# Reading a minibinder's interface with a methionine sulfoxide reductase

The binder covers a surface built mostly from loops, where exposed aromatic rings and glycine-rich turns lie among charged side chains. That surface belongs to peptide-methionine (R)-S-oxide reductase from Plakobranchidae.

Target sequence: MGDMHSQEVNGLADTTQEARPGKITKTDAEWKQTLTPEQYSVCRRQGTERAFTGVLLDNKKKGVYICAACHTELFSSSAKFDSGSGWPSFYDVLKDKDVSKLPAVDIRQDISHGMRRTEVLCGKCGSHLGHVFNDGPNPTGLRYCINSVSLGFKEGGSSGGSTSGN

Starting binder, a helical design of 89 residues: QPPSLAEQLALLILENAPSKEISDEEIRRFIRSRLAEQNLSDADVERILAILKEMRRISRERRASGSKDSAGYFAAGRKLLDRIERVLQ

Predicted structure:
């Protein structure tokens, strides 16, 4: 069954064309001004951070991982696991906060470098995050293998946090 | 920026499930096919093979036992990547 609803990451060729509110569009020059060179290279130019180097790789704090470029909430610390791959790994993704039936990420096929992989992108800004595989743990069987440089981290996990104490 | 040749080799090992067995000869064929333009000696191929097998070993241990020593694991992984890169220079 090839129904293209947004919650299916397996078997989908490309979800980047699905409508969602709040998509963020900036020029390449605007992105380059707000991102570090490494963030820009990974998020906007589909670079890959070197394995075993990411600052969030060993992060065990409870909280929420956000897109480095647009700060959309993408992964919960509760879904993070040690994969042995040299990159942060998550077995599940958060839902889009505006359309709860959609995951916070998009996917599309990536055949670069002689490999067939499923690319994972931020659903709001289209930043490259990494790839998803079918060799993950229960309950999903999925492994989102995500560049640490494409992520930020908000300790405590609360979207929107307290405005009075900031 | 595409992954380096060393990172492409490491991906073969790291992206496969830890339980998948790839023979030494299959790994040798992969090394030679991906690095045909590097003019590698047989000794270089064997050196890279040994490094990839060690990388597989530490990956399997980490996945099975959890993250008791993250700093040691990261350092070991980076050293193994650096060693492959030195062979490929």
């Amino acid at each position: 069954m090839g129904d293209m609803h947004s919650q299916e990451v397996n078997g989908l060729a490309d979800t980047t064309q699905e409508a969602r509110p709040g998509k963020i569009t900036k020029t390449d020059a605007e992105w380059k001004q707000t991102l570090t060179p490494e963030q820009y290279s990974v998020c906007r130019r589909q670079g890959t951070e070197r394995a075993f180097t990411g600052v969030l790789l060993d992060n065990k704090k409870k909280g929420v991982y956000i897109c480095a470029a647009c700060h959309t909430e993408l992964f919960s610390s509760s879904a993070k696991f040690d994969s042995g791959s040299g990159w942060p790994s998550f077995y599940d993704v958060l839902k889009d906060k505006d359309v709860s039936k959609l995951p916070a990420v998009d996917i599309r096929q990536d055949i670069s470098h002689g490999m067939r992989r499923t690319e994972v992108l931020c659903g709001k800004c289209g930043s490259h995050l990494g790839h998803v595989f079918n060799d993950g743990p229960n309950p999903t069987g999925l492994r989102y293998c995500i560049n640490s440089v494409s992520l930020g981290f908000k300790e405590g996990g609360s979207s929107g946090g307290s405005t009075s104490g900031n | 920026q595409p992954p380096s040749l060393a990172e492409q080799l490491a991906l073969l090992i790291l992206e496969n499930a830890p339980s998948k067995e790839i023979s030494d000869e299959e790994i040798r064929r992969f090394i030679r096919s991906r690095l045909a333009e590097q003019n590698l000696s047989d000794a270089d191929v064997e050196r890279i093979l040994a490094i990839l097998k060690e990388m597989r070993r530490i990956s399997r241990e980490r996945r099975a036992s959890g993250s008791k020593d993250s700093a040691g694991y990261f350092a070991a992984g980076r050293k193994l990547l650096d060693r492959i890169e030195r062979v490929l220079q």

Every structure here, and the direction of every change in binding, comes from computation and has not been checked by experiment. Each step makes its swaps in the reference, the best design so far, and is compared with it. Swapped residues belong to the binder, and the partners they touch belong to the target.

## Helix 1 and the charged contacts

Step 1. Q1, at the binder's tip, grazes S41 and its neighbors, while E15 in helix 1 forms a salt bridge with R117. What does Q1->N + E15->Q do?

Prediction: The design ranks about the same, so the reference stays. Q15 hydrogen-bonds to target R117 and lies against W87 and F133, suggesting that a neutral polar group can stand in for the charge.

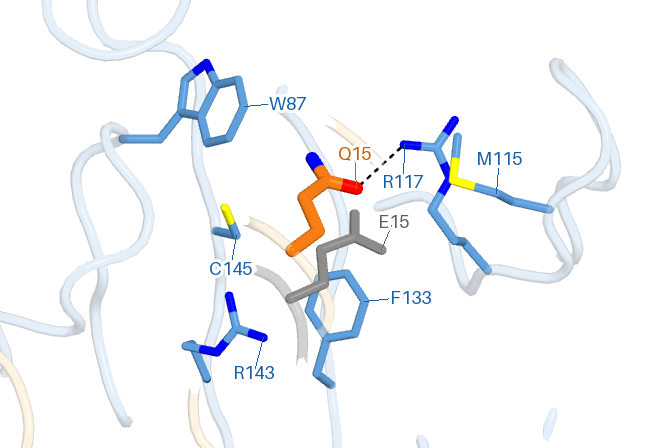
E15->Q near target W87, R117 and F133, with the old side chain gray, the new one orange and target residues blue. In every panel, a dashed line is a polar contact in that particular model; the text counts only contacts that most of the models share.

Step 2. R62 in helix 3 pairs with D82, and E85 in helix 4 with R50. How does R62->A + E85->Y fare?

Prediction: It ranks worse, with no reliable binding pose. Both swaps remove a salt bridge, and either loss could be responsible.

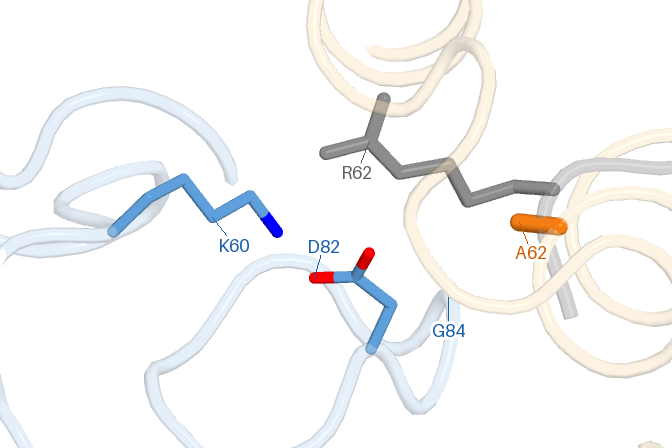
R62->A beside target K60, D82 and G84.

Step 3. In helix 1, L11 rests on W87 and M115, while A17 has no lasting partner. What follows from L11->A + A17->P?

Prediction: The predicted effect is negative, and the docking is uncertain. Alanine may leave a hydrophobic gap, and proline may distort the helix.

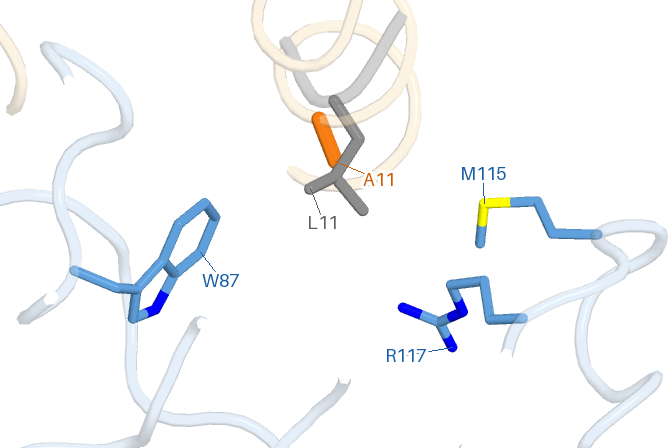
L11->A, laid onto the earlier pose, near target W87 and M115.

## Helix 4 and the loops facing it

Step 4. Besides R62 with its D82 salt bridge, consider helix 4: Y73 touches F52 and hydrogen-bonds to the G84 backbone, and F74 lies against L57 and D58. How does R62->H + Y73->F + F74->R compare?

Prediction: It is inferior by the score. Without a dependable pose, contacts cannot show which swap is costly.

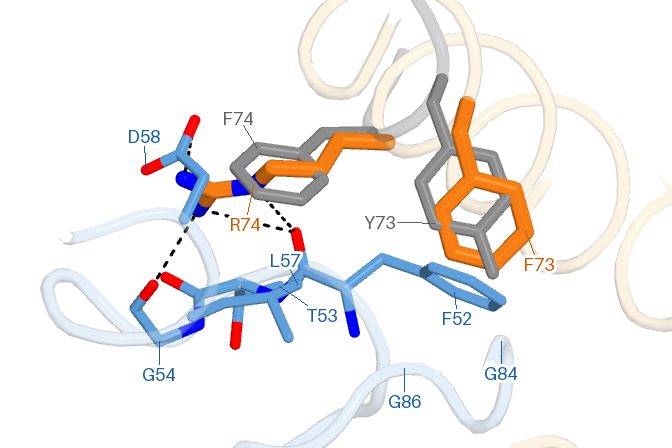
F74->R and Y73->F near target F52, D58 and G84.

Step 5. R78 in helix 4 touches F52 and T53 and hydrogen-bonds to the F52 backbone. With Y73 still by G84 and F74 by D58, what does Y73->F + F74->R + R78->Q do?

Prediction: It ranks better and becomes the reference. R74 forms a salt bridge with target D58 and a hydrogen bond to the G54 backbone, while F73 keeps the ring packing and Q78 the backbone bond. Arginine plausibly suits this acidic spot, but the difference from step 4 could reflect keeping R62, adding Q78, or both.

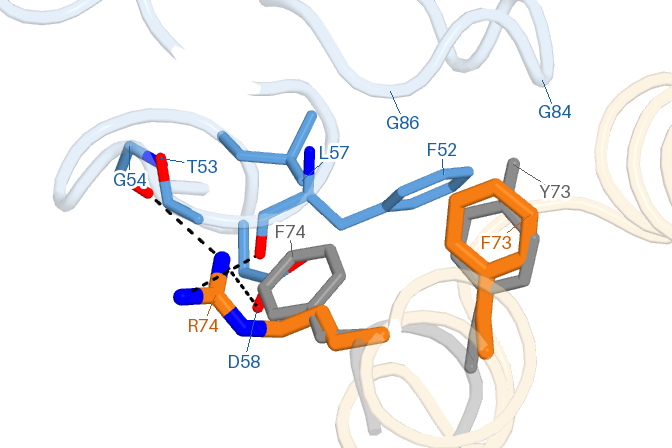
F74->R and Y73->F with target F52, G54, D58 and G84.

## The surface around F52 and W87

Step 6. L11 contacts W87 and M115, and L81 in helix 4 covers R50, A51 and F52. What is expected of L11->F + L81->K?

Prediction: The pair is computed to be strongly unfavorable and yields no trustworthy pose. A rigid ring may crowd target W87, and lysine brings positive charge near target R50.

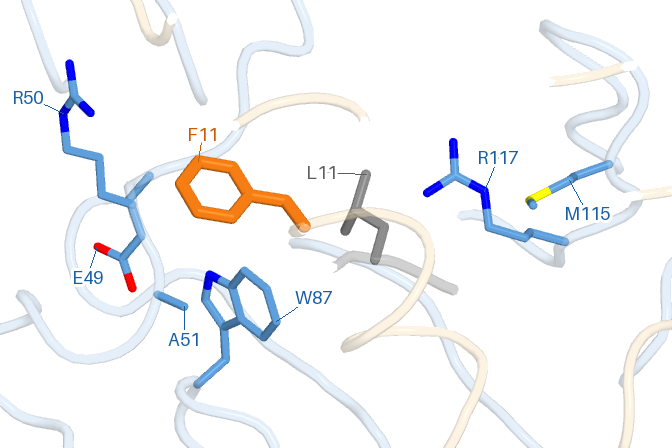
L11->F near target W87, M115 and R117.

Step 7. L14 in helix 1 nestles against F52, S85 and W87, and S70 in helix 4 touches D58. How does L14->I + S70->W rank?

Prediction: It ranks far worse, with its placement unresolved. Isoleucine branches near the backbone and may fit poorly, or tryptophan may be too bulky.

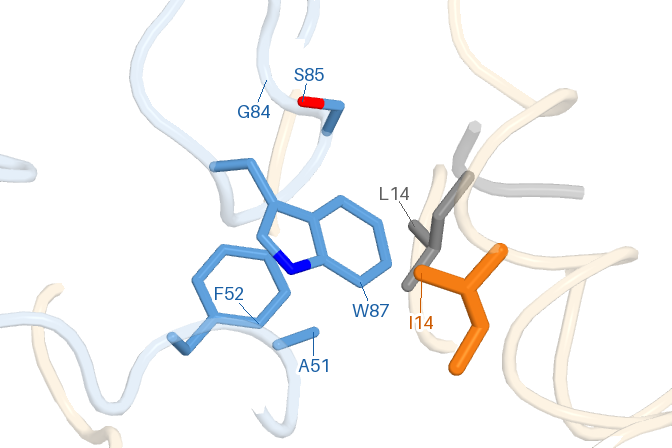
L14->I among target F52, S85 and W87.

Step 8. L11 lies on W87 and M115, whereas I48 in helix 3 makes no consistent contact. What comes of L11->M + I48->L?

Prediction: This design is superior by the score and becomes the reference. M11 stays on target W87, L48 remains off the interface, and binder S19 now meets target D135. Flexible methionine may settle against the ring more easily, though the contacts do not clearly explain the gain.

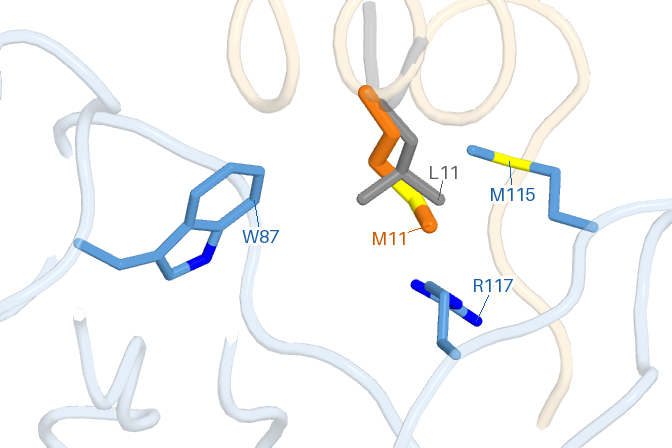
L11->M beside target W87 and M115.

Step 9. R62 pairs with D82, and G77 in helix 4 just brushes F52. What about R62->Q + G77->M?

Prediction: The predicted effect is strongly negative, and no convincing pose emerges. A salt bridge is removed, and methionine may need room that glycine leaves to target F52.

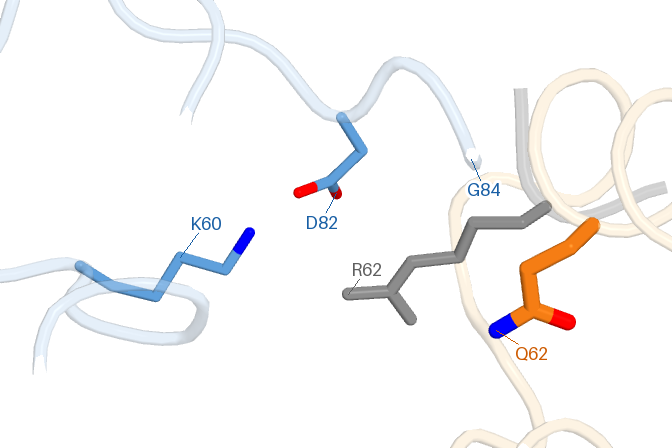
R62->Q near target K60, D82 and G84.

Step 10. M11 rests on W87, R74 engages D58 and the T53 and G54 backbone, and G77 skims F52. How does M11->L + R74->Y + G77->Q fare?

Prediction: It is far inferior by the score and has no settled pose. Leucine served at position 11 earlier, so losing the arginine or enlarging the glycine seems the likelier cause.

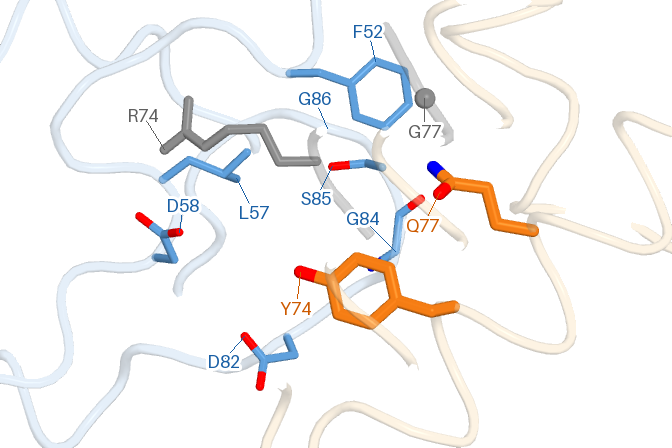
R74->Y and G77->Q, laid onto the earlier pose, near target F52, L57 and D58.

Step 11. L14 touches F52, S85 and W87, E15 pairs with R117, and R62 with D82. What does L14->F + E15->L + R62->V do?

Prediction: The design ranks worse. F14 still meets target S85 but leaves both aromatic rings, L15 retains only F133, and V62 only G84. Lost packing and two lost salt bridges may all contribute.

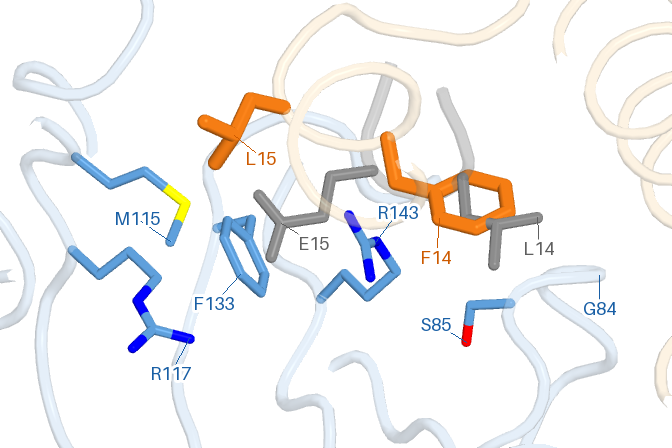
L14->F and E15->L, with the old binder laid onto the new pose, near target S85, R117 and F133.

## Helix 3 and the turn at G84

Step 12. R63 in helix 3 touches S83 and hydrogen-bonds to the D135 backbone, despite the like charge of R143 nearby. L14 sits by F52 and W87. What follows from L14->I + R63->D?

Prediction: The change is computed to be very unfavorable, leaving the pose in doubt. Aspartate cannot donate that hydrogen bond and may repel target D135. Isoleucine, shared with step 7, is also suspect.

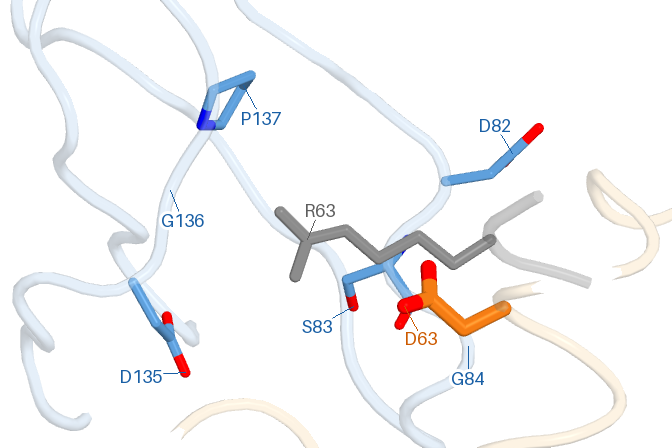
R63->D near target D82, S83 and D135.

Step 13. S59 in helix 3 hydrogen-bonds to the G84 backbone, L14 meets F52 and W87, and G77 grazes F52. How does L14->D + S59->A + G77->Q compare?

Prediction: It ranks far worse and cannot be placed reliably. Burying a charge among rings, deleting a hydroxyl and crowding target F52 are all plausible costs.

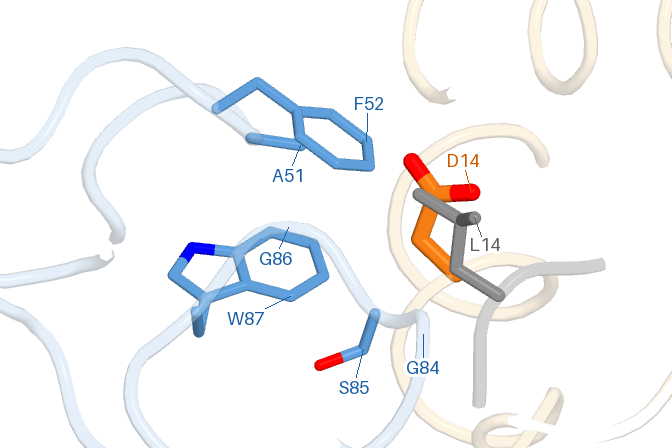
L14->D among target F52, S85 and W87.

Step 14. E7 in helix 1 only brushes R50, R63 bonds to the D135 backbone, and F73 covers F52 and G84. What does E7->S + R63->L + F73->L bring?

Prediction: The predicted effect is sharply negative. S7 and L73 have no stable partners, and L63 touches target D82 and S83 without the hydrogen bond. New contacts elsewhere apparently cannot make up for these losses.

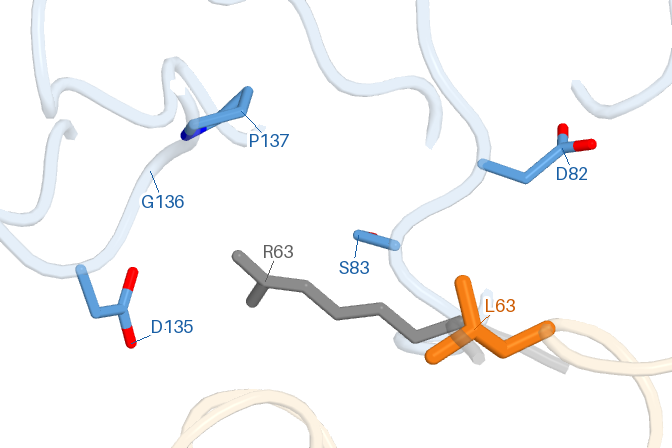
R63->L beside target D82, S83 and D135.

## The rim of the interface

Step 15. R62 pairs with D82, the backbone of loop residue S67 bonds to that same aspartate, and L81 covers R50, A51 and F52. How does R62->A + S67->T + L81->M rank?

Prediction: It is level by the score, and the reference stays. A62 scarcely reaches the target and M81 touches only R50, but T67 adds a side-chain hydrogen bond to target D82, perhaps compensating. R62 is therefore dispensable in this combination.

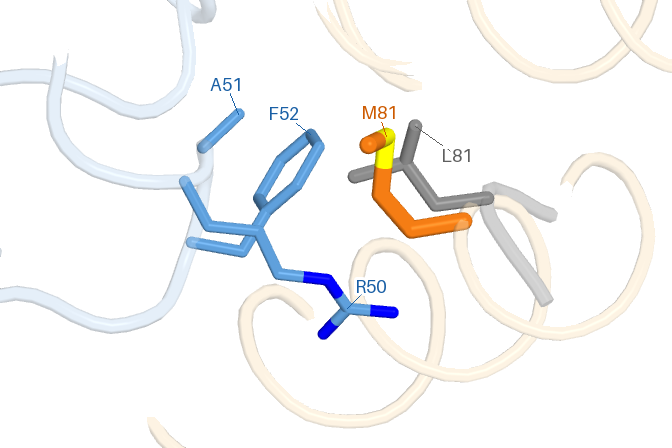
L81->M near target R50, A51 and F52.

Step 16. R74 holds a salt bridge with D58, and L81 lies over R50, A51 and F52. What is expected of R74->D + L81->S?

Prediction: The pair is computed to be highly unfavorable, with no credible pose. Aspartate probably repels target D58, while serine offers little nonpolar surface.

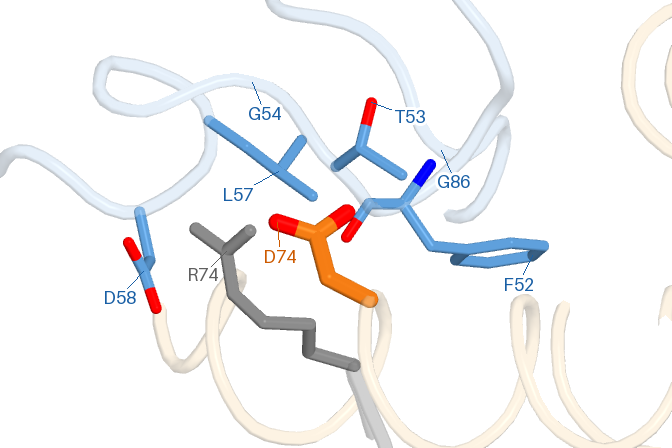
R74->D, laid onto the earlier pose, near target G54, L57 and D58.

Step 17. R34 in helix 2 grazes H113 and G114, and loop residue G66 grazes D82. What does R34->K + G66->E do?

Prediction: The predicted effect is neutral, so neither swap is kept. K34 hydrogen-bonds to the target H113 backbone, E66 finds no partner, and binder S67 loses its bond to target D82. These changes may cancel out.

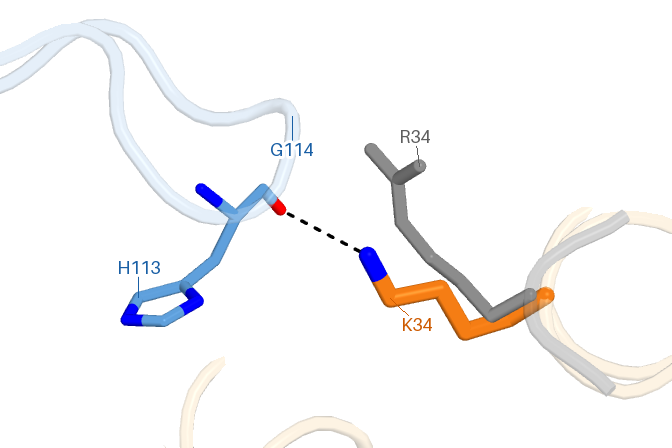
R34->K beside target H113 and G114.

Step 18. L12 in helix 1 has no regular partner, and the S67 backbone bonds to D82. How does L12->Y + S67->G fare?

Prediction: It ranks far better and becomes the reference. Y12 reaches target M115, binder Q8 and M11 gain contacts with target H113 and T48, and G67 now only skims D82. The ring may extend the hydrophobic patch and glycine may relax the loop, but their contributions cannot be separated.

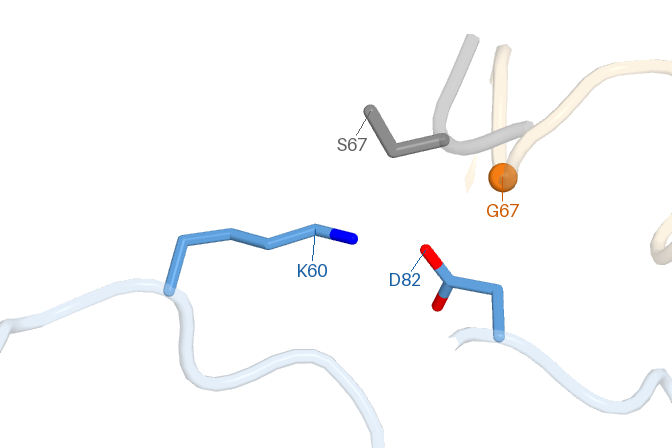
S67->G near target K60 and D82.

## What this target wants

The best design overall carries L11->M + L12->Y + I48->L + S67->G + Y73->F + F74->R + R78->Q. It ranks far better than the start, and its interface is modelled with confidence.

Final binder: QPPSLAEQLAMYILENAPSKEISDEEIRRFIRSRLAEQNLSDADVERLLAILKEMRRISRERRASGGKDSAGFRAAGQKLLDRIERVLQ

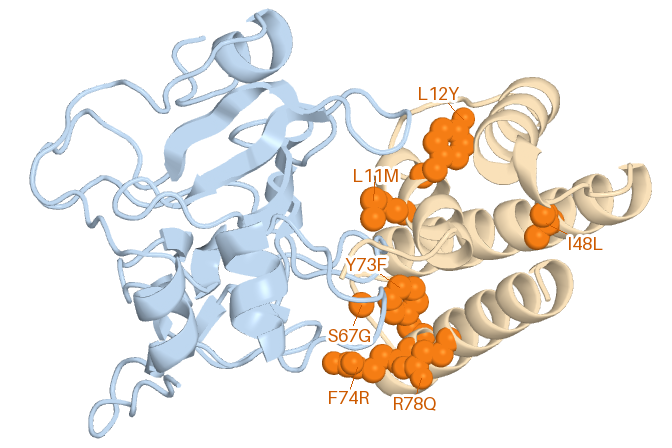
The final complex, with the target pale blue, the binder pale orange and side chains that differ from the start as orange spheres.

The predictions favor a nonpolar center over target F52, W87 and M115, made from binder M11, Y12, L14, F73 and L81. Around it, they favor binder R74 facing target D58, and hydrogen-bond donors at binder positions 59, 63 and 78 reaching the backbone of target G84, D135 and F52. Binder E15 and E85 complement target R117 and R50, although glutamine appears acceptable at 15, and binder R62 can be spared in at least one setting.

The predictions weigh against replacing binder L14, enlarging G77, placing alanine or phenylalanine at 11, lysine or serine at 81, or an acid at 63 or 74. Every swap came with others, so these preferences remain inferences from combinations.